# A nanobody against a YgiT-type zinc finger protein

The target was a bacterial YgiT-type zinc finger protein, and the binder was a nanobody.

Target sequence: MKHICPNCEKITNVQHIKTDEDITIKGKRINVPVEYYRCLECGGEFDDPKSNHDPLAIAYKEYRRSHATGPV

Starting nanobody, numbered sequentially along its chain: QVQLVESVGGLVQPGDSLRLSCAASGPHVNSYTLAWFRQVPGKEREFVSHISYDGSTDYADSVEGRFTISRDSAKRTVYLQMNTLAPEDTAAYYCAAVWTIGDDLSLPEIYQSWGQGTLVTVSS

Every structure and every effect on binding described here was computed by a structure prediction model scoring the interface; none was measured.

## CDR2 and CDR1 against the target's helix and strands

The first mutant carried the substitution Y53R in CDR2, and it was a far poorer predicted binder than the starting design. In that design, the binder's Y53 rested against L56, a leucine on a target helix. The model could not place R53 with confidence, so its contacts could not explain the drop. What was certainly given up was an aromatic ring beside a greasy side chain. The starting design remained the best design so far.

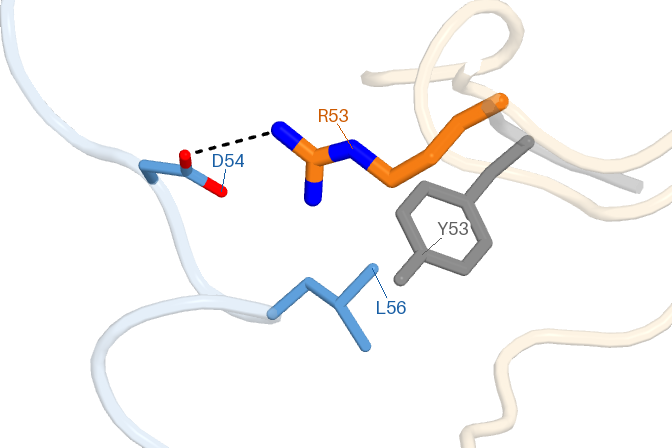
Close-up of Y53R in the binder, with the old side chain in gray, the new one in orange, and target residues D54 and L56 in blue. Only one of the repeated predictions is pictured each time, with dashes for its possible hydrogen bonds; the text goes by what most predictions agree on, which may be fewer bonds.

Next came P27A, in CDR1, and this mutant was superior by the score. P27 had packed against Y36, E45 and F46 on the target's strands. A27 kept its contact with Y36 and F46, and its backbone now formed a hydrogen bond with the backbone of E45. The backbone of the binder's Q1 also gained a hydrogen bond to E45. A likely reason is that alanine's backbone is freer to hydrogen-bond than proline's, while its small side chain still offers some packing. P27A was carried forward.

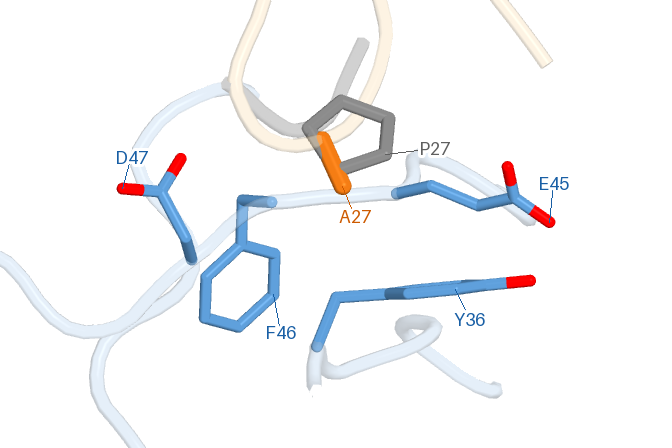
Close-up of P27A in the binder, with target residues Y36, E45, F46 and D47.

## The CDR3 loop

The third mutant added S106Y, toward the far end of CDR3, and predicted affinity rose again. The contacts did not say why. Neither S106 nor Y106 held a lasting contact with the target, and two contacts elsewhere disappeared: W99 no longer packed on E21, and D103 lost its hydrogen bond to the backbone of G27 on the target. Any benefit must have been indirect, and its source stayed open. S106Y joined P27A in the best design so far.

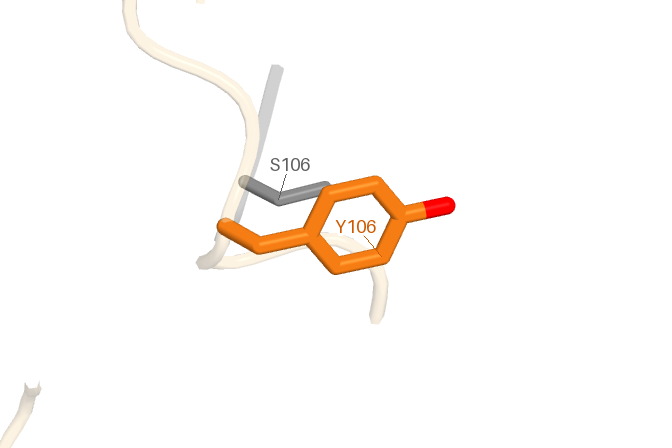
Close-up of S106Y in the binder, where no target residue is close enough to be drawn.

I101L followed, in the middle of CDR3, and it was predicted to weaken binding severely. I101 packed on I25, L56 and Y60 of the target, while its backbone hydrogen-bonded with the backbones of T24 and K26. On paper L101 kept every one of those contacts, and W99 even regained its packing on E21. The contact list therefore did not explain the loss. Leucine is as greasy as isoleucine but branches differently, so shape may have mattered. The best design so far was unchanged.

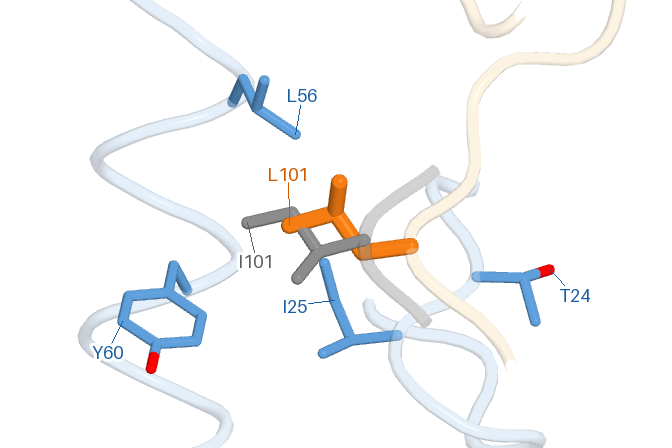
Close-up of I101L in the binder, with target residues T24, I25, L56 and Y60.

A double mutant, W99D with G102M, was far inferior by the score. W99 had packed on I23, V34 and P55, a largely nonpolar patch of the target, while G102 only skimmed K26. Neither new side chain could be placed reliably. Putting a small, negatively charged aspartate where a large aromatic had sat probably hurt, but the two substitutions came together, so the blame could not be divided. Neither was kept.

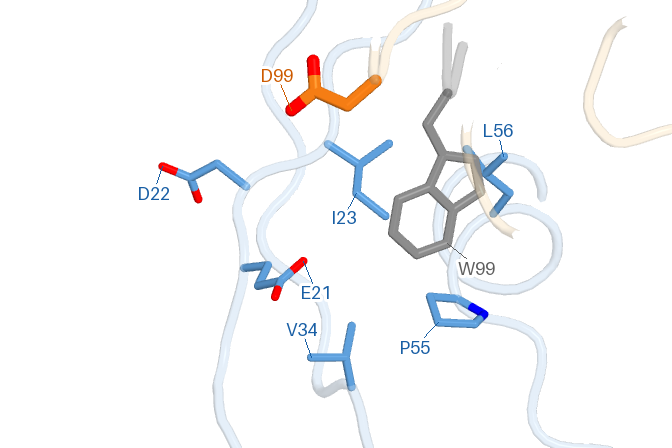
Close-up of W99D in the binder, with target residues E21, D22, I23, V34, P55 and L56.

At position 101 again, I101Y was also expected to hurt binding badly. The isoleucine it replaced sat among I25, L56 and Y60, and the model gave no dependable position for the tyrosine. Tyrosine is larger and carries a polar hydroxyl, so it may have suited this nonpolar spot poorly. The best design so far still had I101.

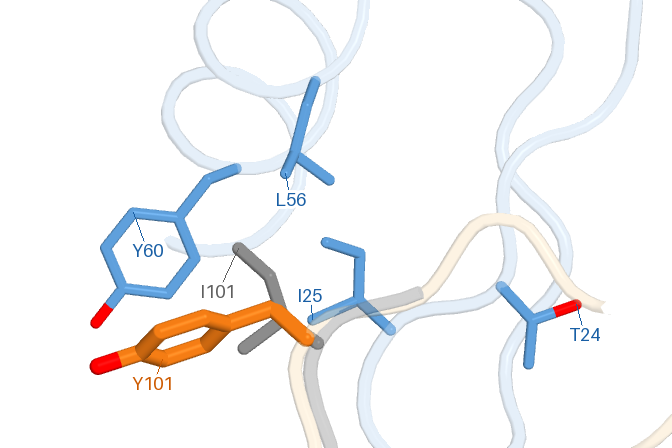
Close-up of I101Y in the binder, with target residues T24, I25, L56 and Y60.

## CDR2 facing L56

With Y53L, predicted affinity fell steeply. Leucine against the target's L56 sounds like a natural greasy pairing, yet the model found no trustworthy placement for it. Leucine is smaller than tyrosine and has no ring, which suggests that being hydrophobic was not enough at this position. Y53 stayed.

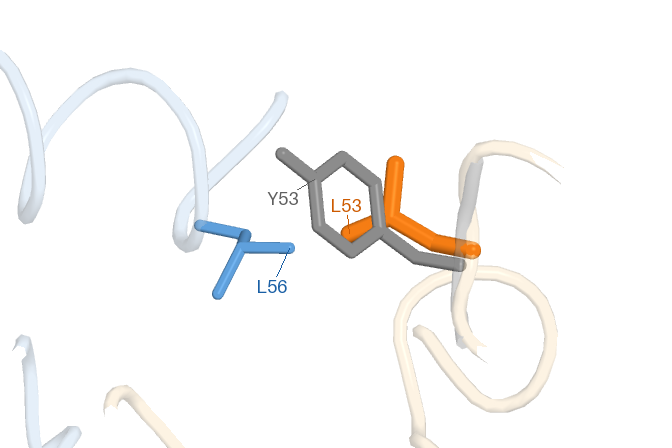
Close-up of Y53L in the binder, laid onto the earlier design's pose, with target residue L56.

The next mutant paired Y53I in CDR2 with G102R in CDR3, and it too was a much poorer predicted binder. Y53 had been resting on L56, and G102 had only a marginal contact with K26. Both replacements were left without a reliable pose. An arginine near the target's K26 would bring two positive charges together, which may have contributed, but nothing separated its effect from that of Y53I. Both were dropped.

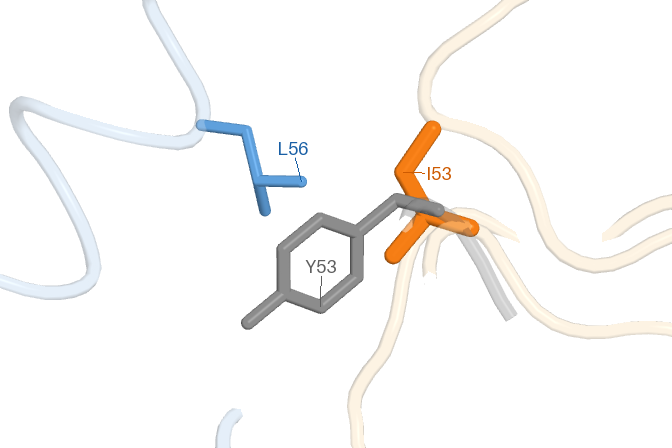
Close-up of Y53I in the binder, with target residue L56.

## CDR1 and CDR3 around the target's strands

H28E and I101D arrived together, one in CDR1 and one in CDR3, and the pair was predicted to weaken binding drastically. The side chain of H28 had hydrogen-bonded to the backbone of E35, its backbone had bonded to D47, and it had packed on D47 and P55. I101 had filled its nonpolar spot by I25, L56 and Y60. Neither replacement settled into a credible position. Both brought in negative charge, one beside the target's acidic D47 and the other among greasy side chains, a plausible cause that could not be split between them. The best design so far kept H28 and I101.

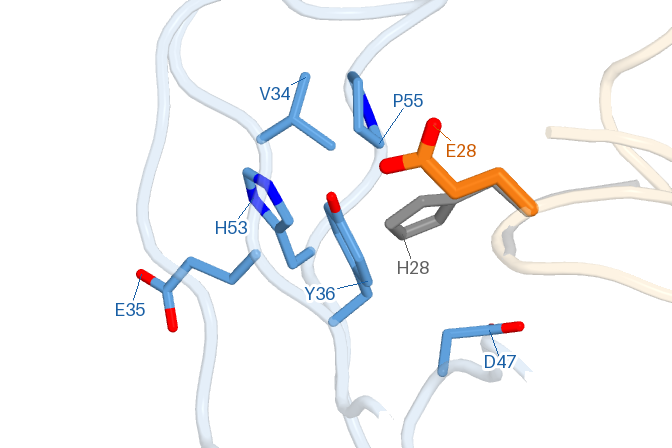
Close-up of H28E in the binder, laid onto the earlier design's pose, with target residues V34, E35, Y36, D47, H53 and P55.

G26T, at the start of CDR1, was far inferior to the best design so far by the score. G26 made only glancing contact with E45 and D47, so little direct binding was there to lose. Threonine adds a side chain where glycine has none, and the extra bulk may not have fitted so close to the target. Its pose was uncertain, so that remained a guess. G26 was retained.

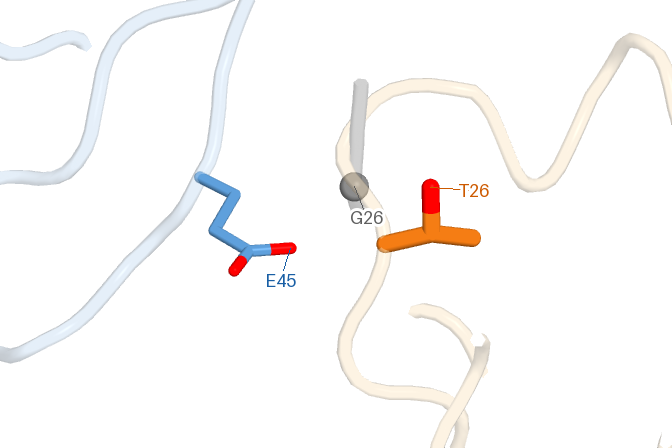
Close-up of G26T in the binder, with target residue E45.

W99K put a lysine at the tryptophan position of CDR3, and predicted affinity collapsed. This time the substitution stood alone, so the loss belonged to position 99. The tryptophan had covered I23, V34 and P55; the lysine had no confident placement. A flexible, positively charged chain is a poor substitute for a broad aromatic one against nonpolar neighbors. W99 was kept.

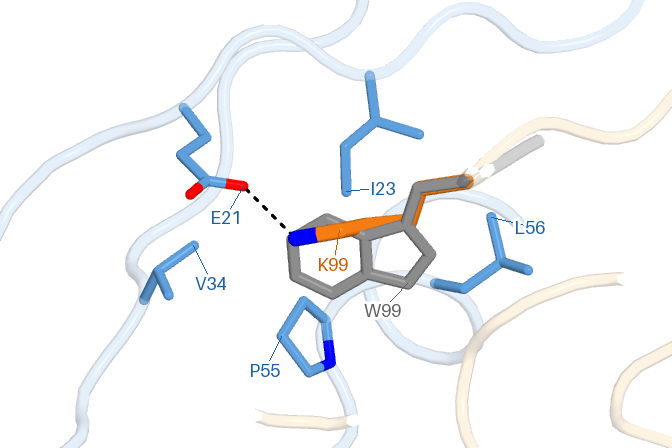
Close-up of W99K in the binder, with target residues E21, I23, V34, P55 and L56.

## CDR2 beside D54, with CDR1 and CDR3

Y53R then returned, now alongside V98A in CDR3 and on a background that already held P27A and S106Y. This mutant was a better predicted binder than the best design so far. R53 now had a clear place: it formed a salt bridge with the target's D54 and still packed on L56. Opposite charges account for the new contact. V98 had no steady target contact, and neither did A98. Whether V98A or the changed background made the arginine workable was not tested, so the gain belonged to the pair. Both substitutions were carried forward.

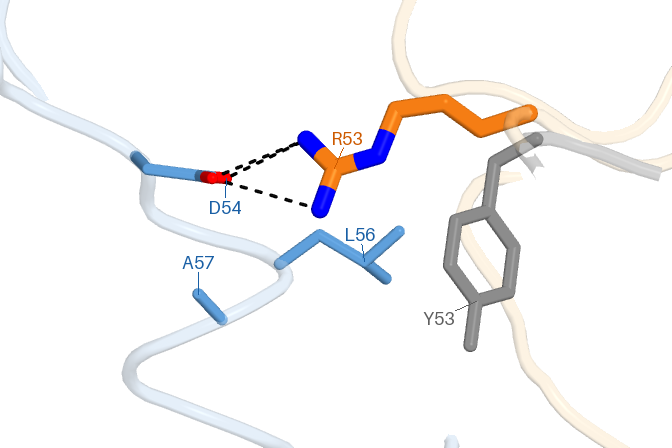
Close-up of Y53R in the binder, with target residues D54, L56 and A57.

A27G, back in CDR1, was expected to hurt binding a great deal. A27 was packing on Y36, E45 and F46 and sharing a backbone hydrogen bond with E45. Glycine removes the methyl group that did the packing, which probably mattered, though G27 had no reliable pose to confirm it. A27 stayed in the best design so far.

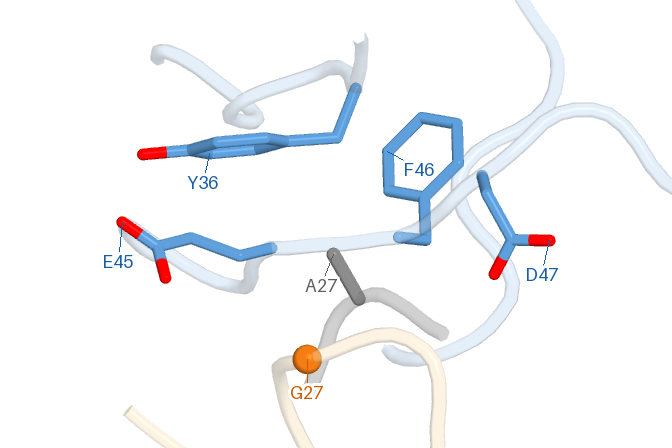
Close-up of A27G in the binder, laid onto the earlier design's pose, with target residues Y36, E45, F46 and D47.

R53K was inferior by the score, though the drop was milder than most. K53 preserved the salt bridge with D54 but no longer packed on L56. Since the charge was the same, the lost packing was the likeliest reason. Arginine remained at 53.

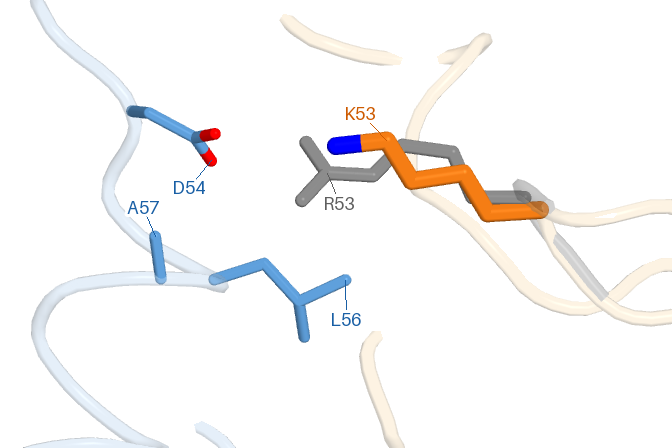
Close-up of R53K in the binder, with target residues D54, L56 and A57.

S31I, in CDR1, was predicted to weaken binding heavily. S31 was a small polar residue packed on L56. Isoleucine is greasier, which might seem to suit a leucine, but it is also bulkier, and the model could not position it confidently. Size was the plainer suspect. S31 was kept.

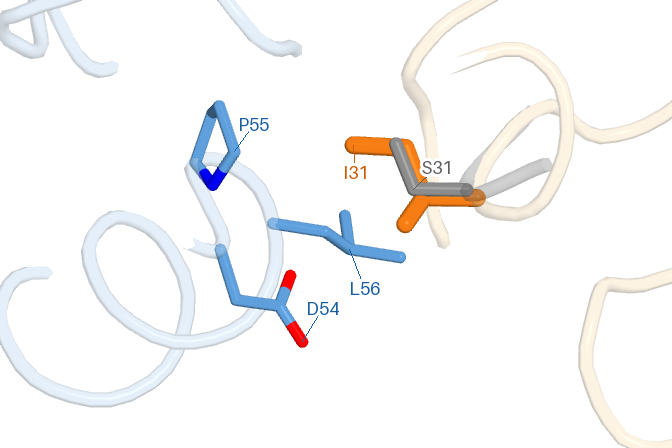
Close-up of S31I in the binder, with target residues D54, P55 and L56.

G102P, in CDR3, was a far poorer predicted binder. G102 had only a faint contact with K26, so lost contact was an unlikely explanation. Proline is bulkier and more rigid than glycine, and the loop may not have tolerated it; its pose was not dependable. G102 stayed.

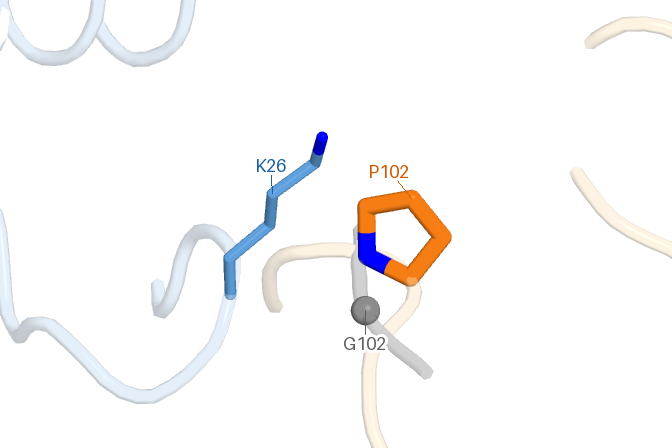
Close-up of G102P in the binder, laid onto the earlier design's pose, with target residue K26.

S31G came with T100S, joining CDR1 to CDR3, and predicted affinity dropped sharply. G31 was left with only a trace of the contact with L56. S100 kept the side-chain hydrogen bond to the backbone of T24 but lost the packing on T24, and nearby I101 stopped packing on I25. Both new residues were smaller, so thinner packing was a reasonable explanation, with no way to apportion it. Neither was adopted.

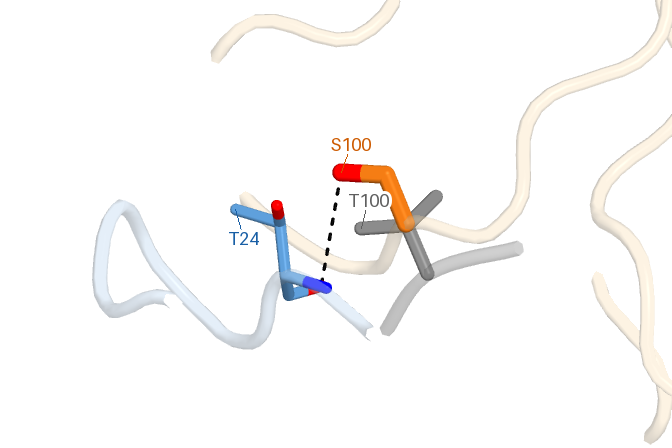
Close-up of T100S in the binder, with target residue T24.

A27G appeared once more, now with W99F, and the pair was vastly inferior by the score. A27 had its contacts with Y36, E45 and F46; W99 packed on E21, I23, V34 and P55 and shared a backbone hydrogen bond with T24. Neither replacement had a trustworthy pose. Phenylalanine is aromatic but smaller than tryptophan, so lost coverage may have added to the harm already predicted for A27G alone. The best design so far stood.

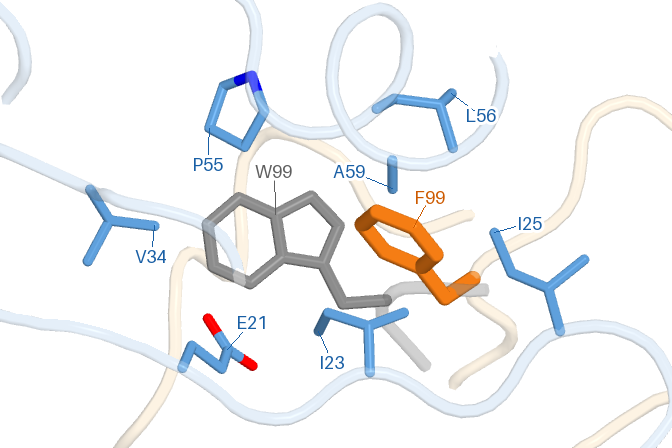
Close-up of W99F in the binder, with target residues E21, I23, I25, V34, P55, L56 and A59.

That left the design with P27A, S106Y, Y53R and V98A as the overall best, predicted to bind far more strongly than the starting nanobody.

Best design: QVQLVESVGGLVQPGDSLRLSCAASGAHVNSYTLAWFRQVPGKEREFVSHISRDGSTDYADSVEGRFTISRDSAKRTVYLQMNTLAPEDTAAYYCAAAWTIGDDLYLPEIYQSWGQGTLVTVSS

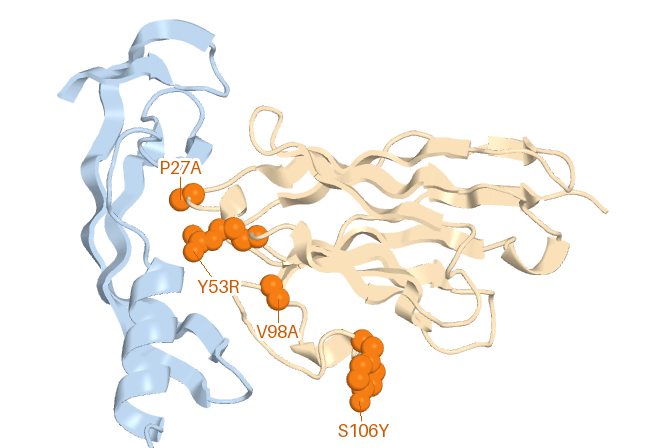
The whole complex, with the target in pale blue, the binder in pale orange, and the side chains that differ from the start as orange spheres.

## What this target wants from a binder

The predictions favored a greasy CDR3 core. Position 99 called for tryptophan against I23, V34 and P55: lysine failed alone, while aspartate and phenylalanine failed in pairs. Position 101 called for isoleucine beside I25, L56 and Y60; even leucine was costly, for reasons the contacts did not show. T100 bonded to and packed on T24, but its importance was never tested alone.

In CDR1, position 27 favored alanine, small but not bare, over proline and glycine. S31 did better than isoleucine, and H28 was well connected, though glutamate there was tried only alongside another change. G26 and G102 were best left as glycine; every replacement tried fared badly, although two of the three at 102 came in pairs.

At position 53, the predictions favored arginine, reaching both D54 and L56, but only in the later background and together with V98A. Lysine was second best there, and leucine failed in the earlier background. S106Y helped without touching the target, so not every gain could be read from the interface. The things to avoid were charge in the greasy core, added bulk at the tight glycines, and trimming side chains that pack.